Scientist: The target is a RelE/ParE family toxin of a type II toxin-antitoxin system from Pseudonocardiaceae, and the binder is a nanobody, numbered sequentially along its chain.

Target sequence: MTYSVKVLRPARKVLEKLARAQPKHAEAIEDAIEDLAEEPRPRCGKPLTGVPGVWRIRVGGYRVCYTINDGELLVLVVTISTRDDVYQMLRRYLGQ

Starting design: EVQLVESGGGLVQAGGSLRLSCVASGIDLRRRVMAWYRQPPGNERDWVATILIFFTAYADSVKGRFTVSRDNAKNTLYLQMNSLEPEDTATYYCWDSREEIWGQGTLVTVSS

In silico complex, binder last:
């Protein structure tokens, strides 16, 4: 069963910045994101502690945070970051 | 063996358009991060654009004038260049991020 994948603007901006500076990192991140279409809950992924409904995978030092909607077969990539403070900002944004 | 072969370069007047092609062999472009670079005469190679899986990123100097696309059936990357100016004169290269392989380049000359 294949999920649709959408990359939200905060995550997109990170990928666009990497496209010039570190394109191998951008490719690795995008490959991992595309793989979520086939398996949104991979063994390397974890629910994000303290932010209900958000999952996290790690790719090359980056955290890719996303949500899964099984009813709509949809994965939303919300943010990509190397920093723990983006985790806190995500919690505030989602009203946690 | 991975090979990238650019074509479509040539002489064009300012304001004109060209479409460059990069035919890939030994790789599948479907999920591949690929880029266009250019090297003006006597200068270093400059980044032009990178096509990602979900988006394409462009250098500020070419935004709105250049468009990257790919044709997966032909395993070909394209660079559509519109509103060309003499400063766009360069040898244009395609580049594969995974193998870090360059094409041979195709020369674009824009005359005033």

How does the nanobody sit?

Colleague: Mostly against a helical surface. In its CDR2, Leu52, Phe54 and Phe55 cover a largely nonpolar patch, with Phe54 reaching the target's strand residues Val5 and Val7. Arg31 in CDR1 and Arg98 in CDR3 face an acidic stretch running from target Glu27 to Asp35. Framework Trp47 rests against target Arg20, and CDR3 Glu100 pairs with target Lys24. These structures and every change in binding are computed, with no measurement to confirm them.

Scientist: What happens with p.Val33Tyr/p.Phe54Glu/p.Trp95Phe in the nanobody?

Colleague: That variant is predicted to destabilize the complex greatly, and it cannot be reliably placed on the target. Originally Val33 touches target Glu27, Trp95 touches Pro23, and Phe54 fills a greasy site beside Glu30. A glutamate seems ill suited to that site, but the three substitutions cannot be separated.

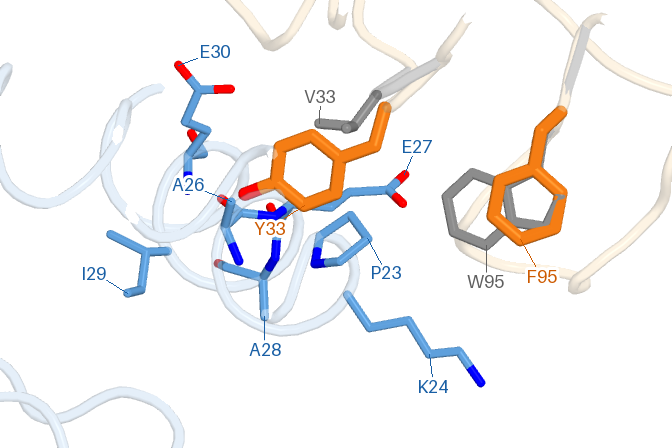
Substitutions p.Val33Tyr/p.Trp95Phe overlaid on the earlier pose near target Pro23, Glu27 and Glu30, with old side chains gray, new ones orange and target residues blue. Throughout, dashed lines are the polar contacts of just the one model drawn; the text counts only contacts that most of the models share.

Scientist: And p.Phe54Tyr alone?

Colleague: Predicted stability is about unchanged. Tyrosine keeps the ring's contacts with target Val5, Val7, Glu30 and Ile33, plus the backbone hydrogen bond to Glu30. It adds a hydrogen bond to Glu34, without evident benefit.

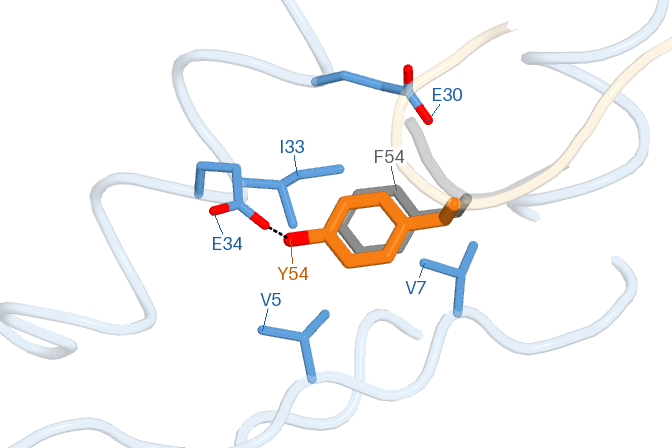
The p.Phe54Tyr substitution beside target Val5, Val7, Ile33 and Glu34.

Scientist: What about p.Ser97Trp in CDR3?

Colleague: It is predicted to destabilize the complex severely. Serine sits against target Pro23 and hydrogen-bonds to Glu27, whereas the tryptophan variant has no dependable binding pose. The indole is probably too bulky there.

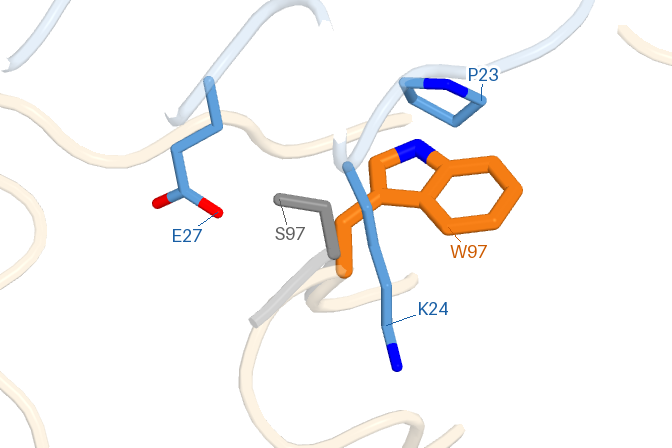
The p.Ser97Trp substitution with target Pro23, Lys24 and Glu27.

Scientist: How does p.Leu52Tyr fare in CDR2?

Colleague: The prediction is a large destabilization. Leucine lies against target Leu15, Ala19 and Glu30. With tyrosine the placement is too uncertain to read contacts, though a rigid ring may hold the loop away from the helices.

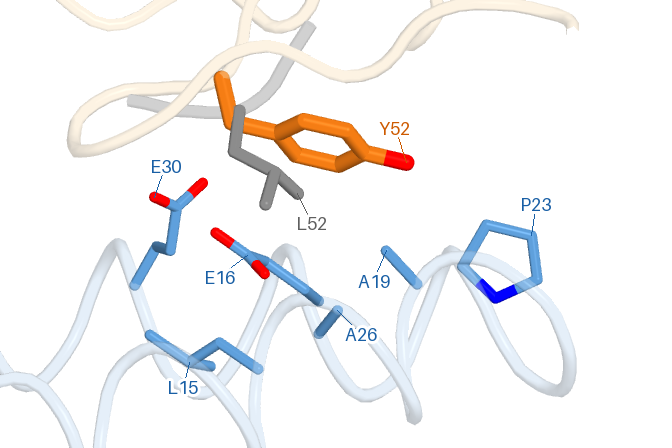
The p.Leu52Tyr substitution near target Leu15, Ala19 and Glu30.

Scientist: What does p.Arg31Lys do in CDR1?

Colleague: It is predicted to stabilize the complex, so this variant becomes the parent sequence. Arginine forms salt bridges with target Asp31 and Asp35 and hydrogen-bonds to the Asp31 backbone. Lysine gives those up for a salt bridge with Glu34, which arginine only leans against, and the nanobody's Leu52 loses touch with target Leu15. Positive charge suits this acidic stretch, but the contacts don't explain why lysine does better.

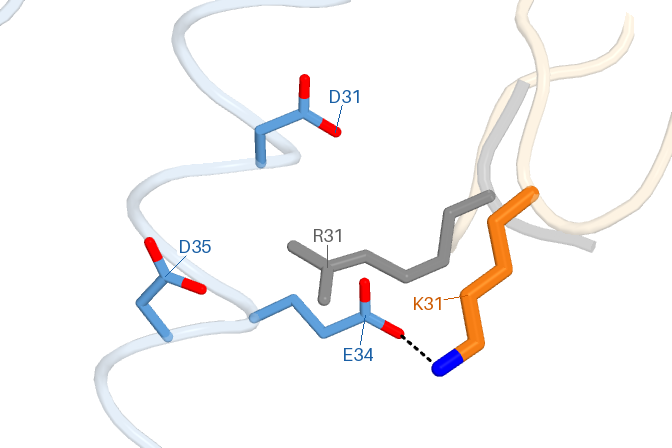
The p.Arg31Lys substitution facing target Asp31, Glu34 and Asp35.

Scientist: With Lys31 in place, what about p.Val33Phe?

Colleague: A large loss of stability is predicted. Valine rests against target Glu27, and phenylalanine leaves no trustworthy pose. I infer that this CDR1 position has little room for a ring.

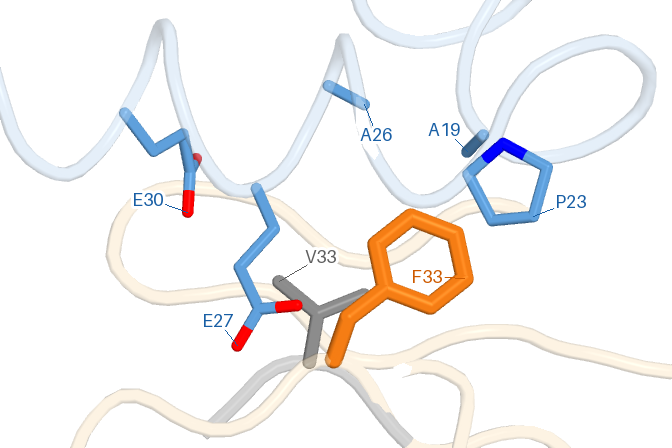
The p.Val33Phe substitution near target Pro23, Ala26 and Glu27.

Scientist: And p.Ile53Lys in CDR2?

Colleague: The complex is predicted to be about as stable as before. Isoleucine touches target Glu30 and Glu34. Lysine keeps the backbone hydrogen bond to Glu30 and adds salt bridges to Asp31 and Glu34. Exposed charge pairs often barely repay the cost of shedding water, which may apply here. The parent sequence keeps Ile53.

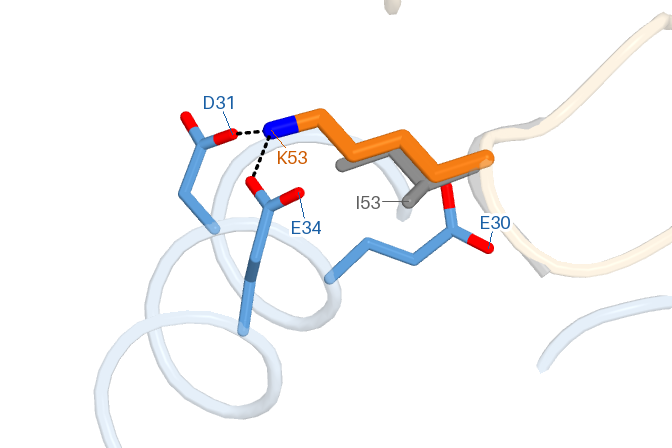
The p.Ile53Lys substitution with target Glu30, Asp31 and Glu34.

Scientist: What comes of p.Arg32Tyr/p.Thr50Val/p.Phe55Ile?

Colleague: Together they are predicted to destabilize the complex strongly. Tyr32 settles against target Glu27, which arginine only grazes. Val50 still touches Ala19 but lacks threonine's hydroxyl for bonding to its backbone, and Ile55 keeps phenylalanine's neighbors, Arg12, Leu15 and Glu16. The nanobody also loses the salt bridges from Lys31 to target Glu34 and from Arg98 to target Asp31. Those polar losses may contribute, but no single substitution can be blamed.

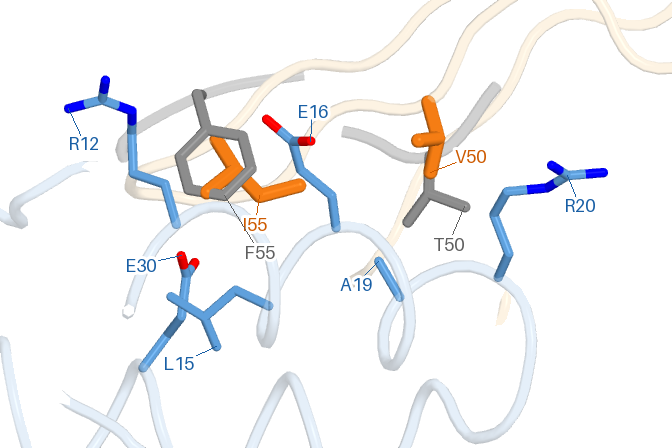
Substitutions p.Thr50Val/p.Phe55Ile near target Arg12, Leu15, Glu16 and Ala19.

Scientist: How about p.Phe54His?

Colleague: Histidine is predicted to destabilize the complex. It still reaches target Val5 and Val7 and hydrogen-bonds to Glu34, but no longer nestles against Glu30, Ile33 or Glu34. A smaller, more polar ring seems to fill the site less well than phenylalanine or tyrosine.

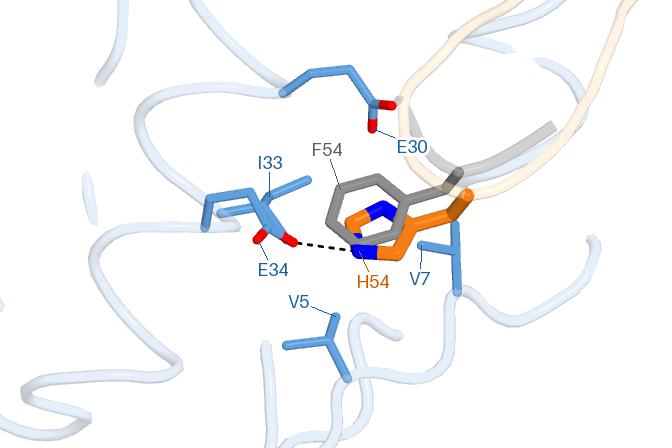
The p.Phe54His substitution among target Val5, Val7, Ile33 and Glu34.

Scientist: What is the effect of p.Ser97Asn?

Colleague: Essentially none on predicted stability, so Ser97 stays. Asparagine preserves the hydrogen bond to target Glu27 and adds others involving Pro23 and Lys24, while the nanobody's Arg98 loses its salt bridge to target Asp31. Unlike tryptophan, a compact polar residue appears to fit.

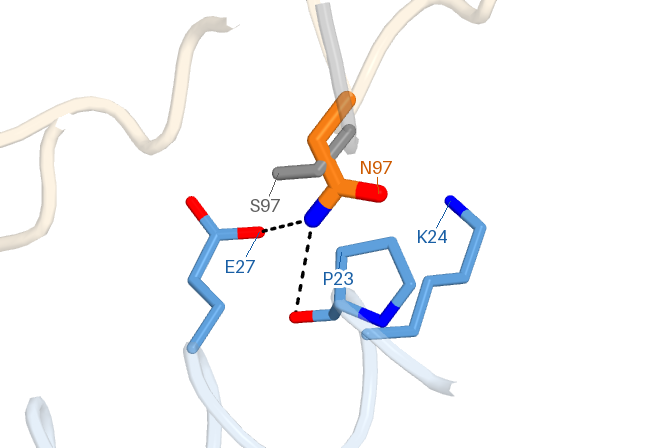
The p.Ser97Asn substitution beside target Pro23, Lys24 and Glu27.

Scientist: And p.Leu52Phe?

Colleague: This is predicted to destabilize the complex greatly. Leucine's contacts with target Ala19 and Glu30 give way to an unresolved pose. Since phenylalanine fares like tyrosine, the ring's bulk is a likelier problem than the hydroxyl.

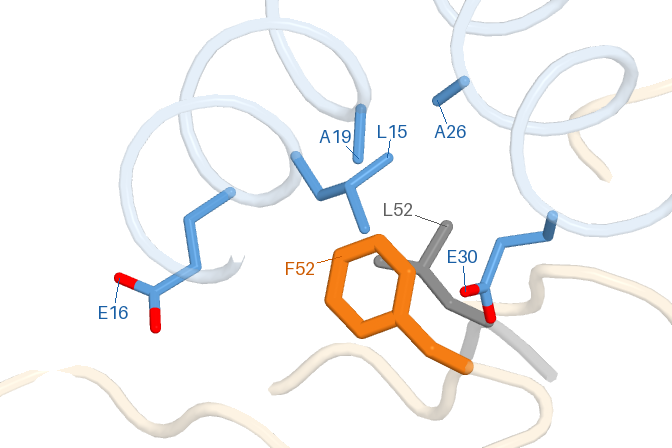
The p.Leu52Phe substitution near target Ala19, Ala26 and Glu30.

Scientist: What does p.Phe54Leu give?

Colleague: A complex predicted to be less stable. Leucine keeps the backbone hydrogen bond to target Glu30 but loses Val5, Val7 and Ile33, and the nanobody's Arg98 again parts from target Asp31. Being hydrophobic is apparently not enough without the reach of a large ring.

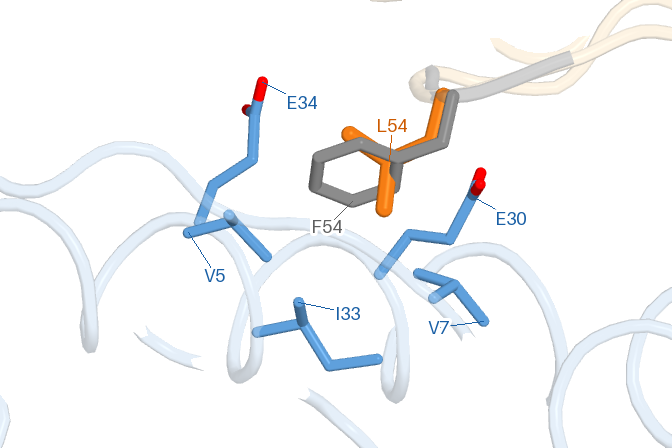
The p.Phe54Leu substitution with target Val5, Val7, Glu30 and Ile33.

Scientist: How does p.Arg98Ser do in CDR3?

Colleague: It is predicted to destabilize the complex. Arginine forms salt bridges with target Glu27 and Asp31, while serine manages only a hydrogen bond to Glu27. That suggests a long, positive side chain earns its place here.

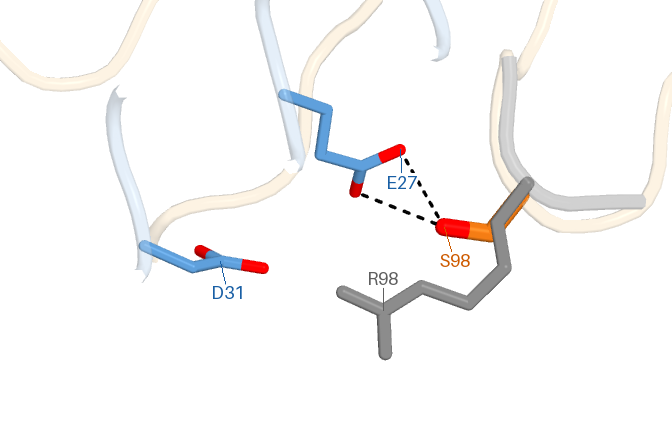
The p.Arg98Ser substitution facing target Glu27 and Asp31.

Scientist: What about p.Val33Glu?

Colleague: Predicted stability falls sharply, and no reliable pose emerges. Valine's neighbor on the target is Glu27, so glutamate would probably bring like charges together. Along with the phenylalanine result, this points to a small, uncharged residue.

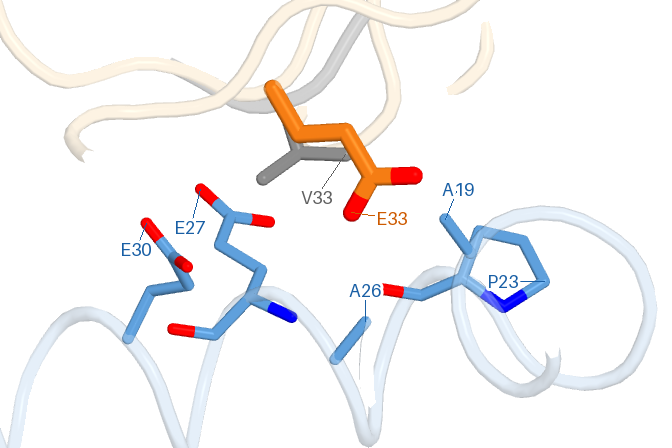
The p.Val33Glu substitution near target Ala26, Glu27 and Glu30.

Scientist: And p.Arg32Lys/p.Phe55Arg/p.Arg98Tyr?

Colleague: The combination is predicted to destabilize the complex severely, leaving its arrangement uncertain. Arg32 has little contact to lose. However, Phe55 lies along target Arg12, Leu15 and Glu16, where arginine might be repelled by Arg12, and Tyr98 cannot form salt bridges with Glu27 and Asp31. Either could matter.

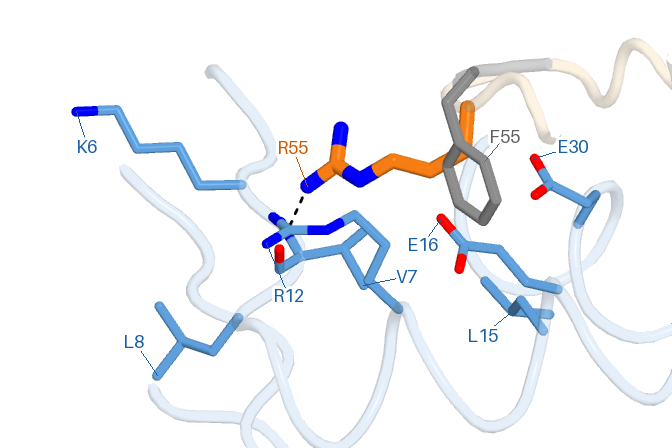
The p.Phe55Arg substitution near target Arg12, Leu15 and Glu16.

Scientist: What happens with p.Arg32Asn/p.Val33Pro/p.Leu52Met?

Colleague: A large destabilization is predicted, with no credible placement. In the parent sequence, Arg32 and Val33 border target Glu27, and Leu52 meets Ala19 and Glu30. Proline could distort the end of CDR1, but its effect is not isolated.

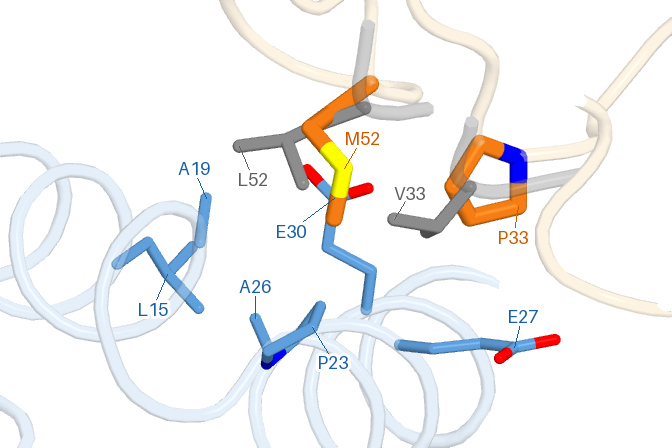
Substitutions p.Val33Pro/p.Leu52Met near target Ala19, Glu27 and Glu30.

Scientist: How about p.Ile53Tyr?

Colleague: It is predicted to leave stability roughly where it is. Tyrosine trades isoleucine's contact with target Glu34 for hydrogen bonds to Glu27 and Asp31, while the nanobody's Arg98 loses its salt bridge to that aspartate. Isoleucine, lysine and tyrosine all keep the backbone hydrogen bond to target Glu30, which may be why the position is so tolerant.

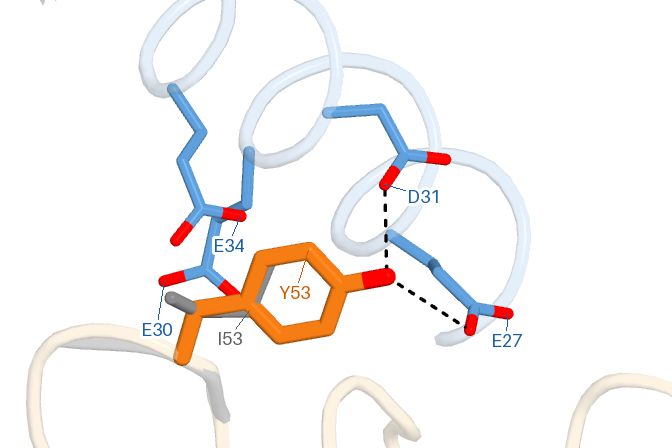
The p.Ile53Tyr substitution beside target Glu27, Glu30 and Asp31.

Scientist: What do p.Leu52Tyr/p.Ile53Lys/p.Ala57Ile do together?

Colleague: They are predicted to destabilize the complex greatly. Tyr52 adds target Ala26 to leucine's contacts, Lys53 pairs with Asp31 and Glu34, and Ile57 extends alanine's reach from Glu16 to Ala19. Meanwhile the nanobody's Lys31 loses target Glu34, and its Trp47 loses target Arg20. Tyr52 is the natural suspect given its earlier result, although Ile57 has no separate test.

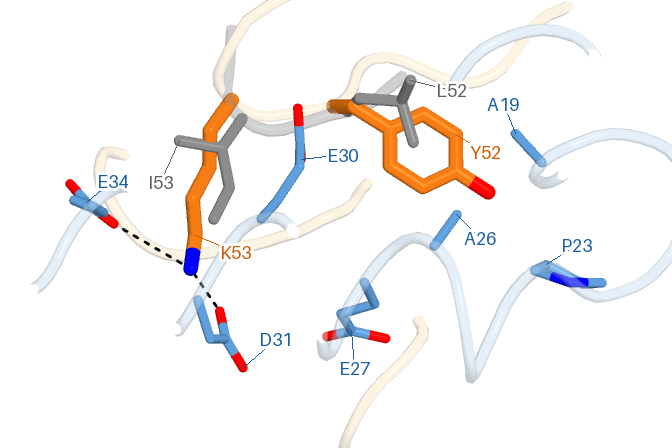
Substitutions p.Leu52Tyr/p.Ile53Lys with target Ala19, Ala26, Asp31 and Glu34.

Scientist: And p.Leu52Gly/p.Ile53Lys/p.Ser97Asn?

Colleague: This variant is predicted to stabilize the complex greatly and becomes the parent sequence. Gly52 leaves target Ala19 and only brushes Glu30, while the nanobody's Phe55 gains contact with both. Lys53 forms salt bridges with target Asp31 and Glu34, as Lys31 lets go of Glu34. Asn97 hydrogen-bonds with target Pro23, Lys24 and Glu27. The nanobody's Arg98 gains a backbone hydrogen bond to Lys24, and its Thr50 loses the bond to Ala19.

Lys53 and Asn97 each change little alone, so removing the leucine side chain may let CDR2 settle closer. But glycine has no test of its own, and the gain belongs to the combination.

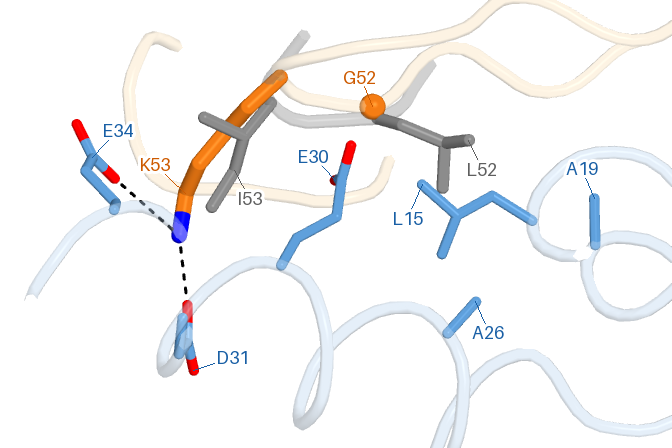
Substitutions p.Leu52Gly/p.Ile53Lys near target Ala19, Glu30, Asp31 and Glu34.

Scientist: Which design comes out best overall?

Colleague: That one, carrying p.Arg31Lys/p.Leu52Gly/p.Ile53Lys/p.Ser97Asn. It is predicted to form a far more stable complex than the starting design, with a confidently modelled interface.

Final design: EVQLVESGGGLVQAGGSLRLSCVASGIDLRKRVMAWYRQPPGNERDWVATIGKFFTAYADSVKGRFTVSRDNAKNTLYLQMNSLEPEDTATYYCWDNREEIWGQGTLVTVSS

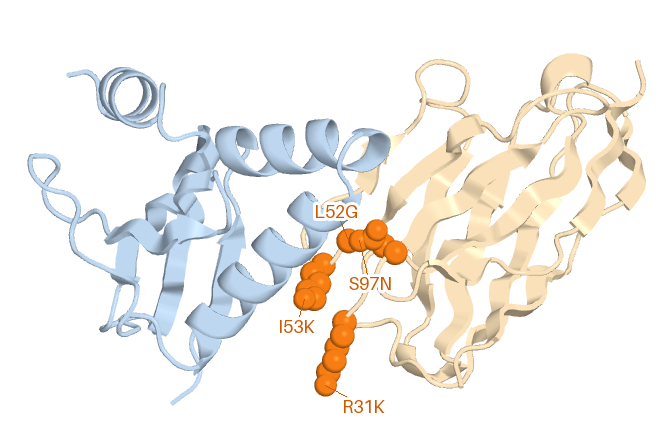
The whole final complex, with the target pale blue, the nanobody pale orange and side chains that differ from the start as orange spheres.

Scientist: So what does this target want from a binder?

Colleague: The predictions favor a large aromatic ring at nanobody position 54, phenylalanine or tyrosine, against target Val5, Val7 and Ile33, with the backbones of positions 53 and 54 bonded to target Glu30. Phe55 covers target Leu15 and Ala19 alongside. The acidic stretch is best met by Arg98, with Lys53 joining it in the best combination. Lysine is preferred to arginine at position 31, though its salt bridge does not persist. Trp47, Trp95 and Glu100 maintain contacts with target Arg20, Pro23 and Lys24, but none is tested alone.

Elsewhere the predictions favor modest size: valine at nanobody position 33, serine or asparagine at 97, and glycine at 52 when accompanied by Lys53 and Asn97. They argue against aromatic bulk at those three positions, negative charge at 33, a smaller side chain at 54, and giving up the arginine at 98.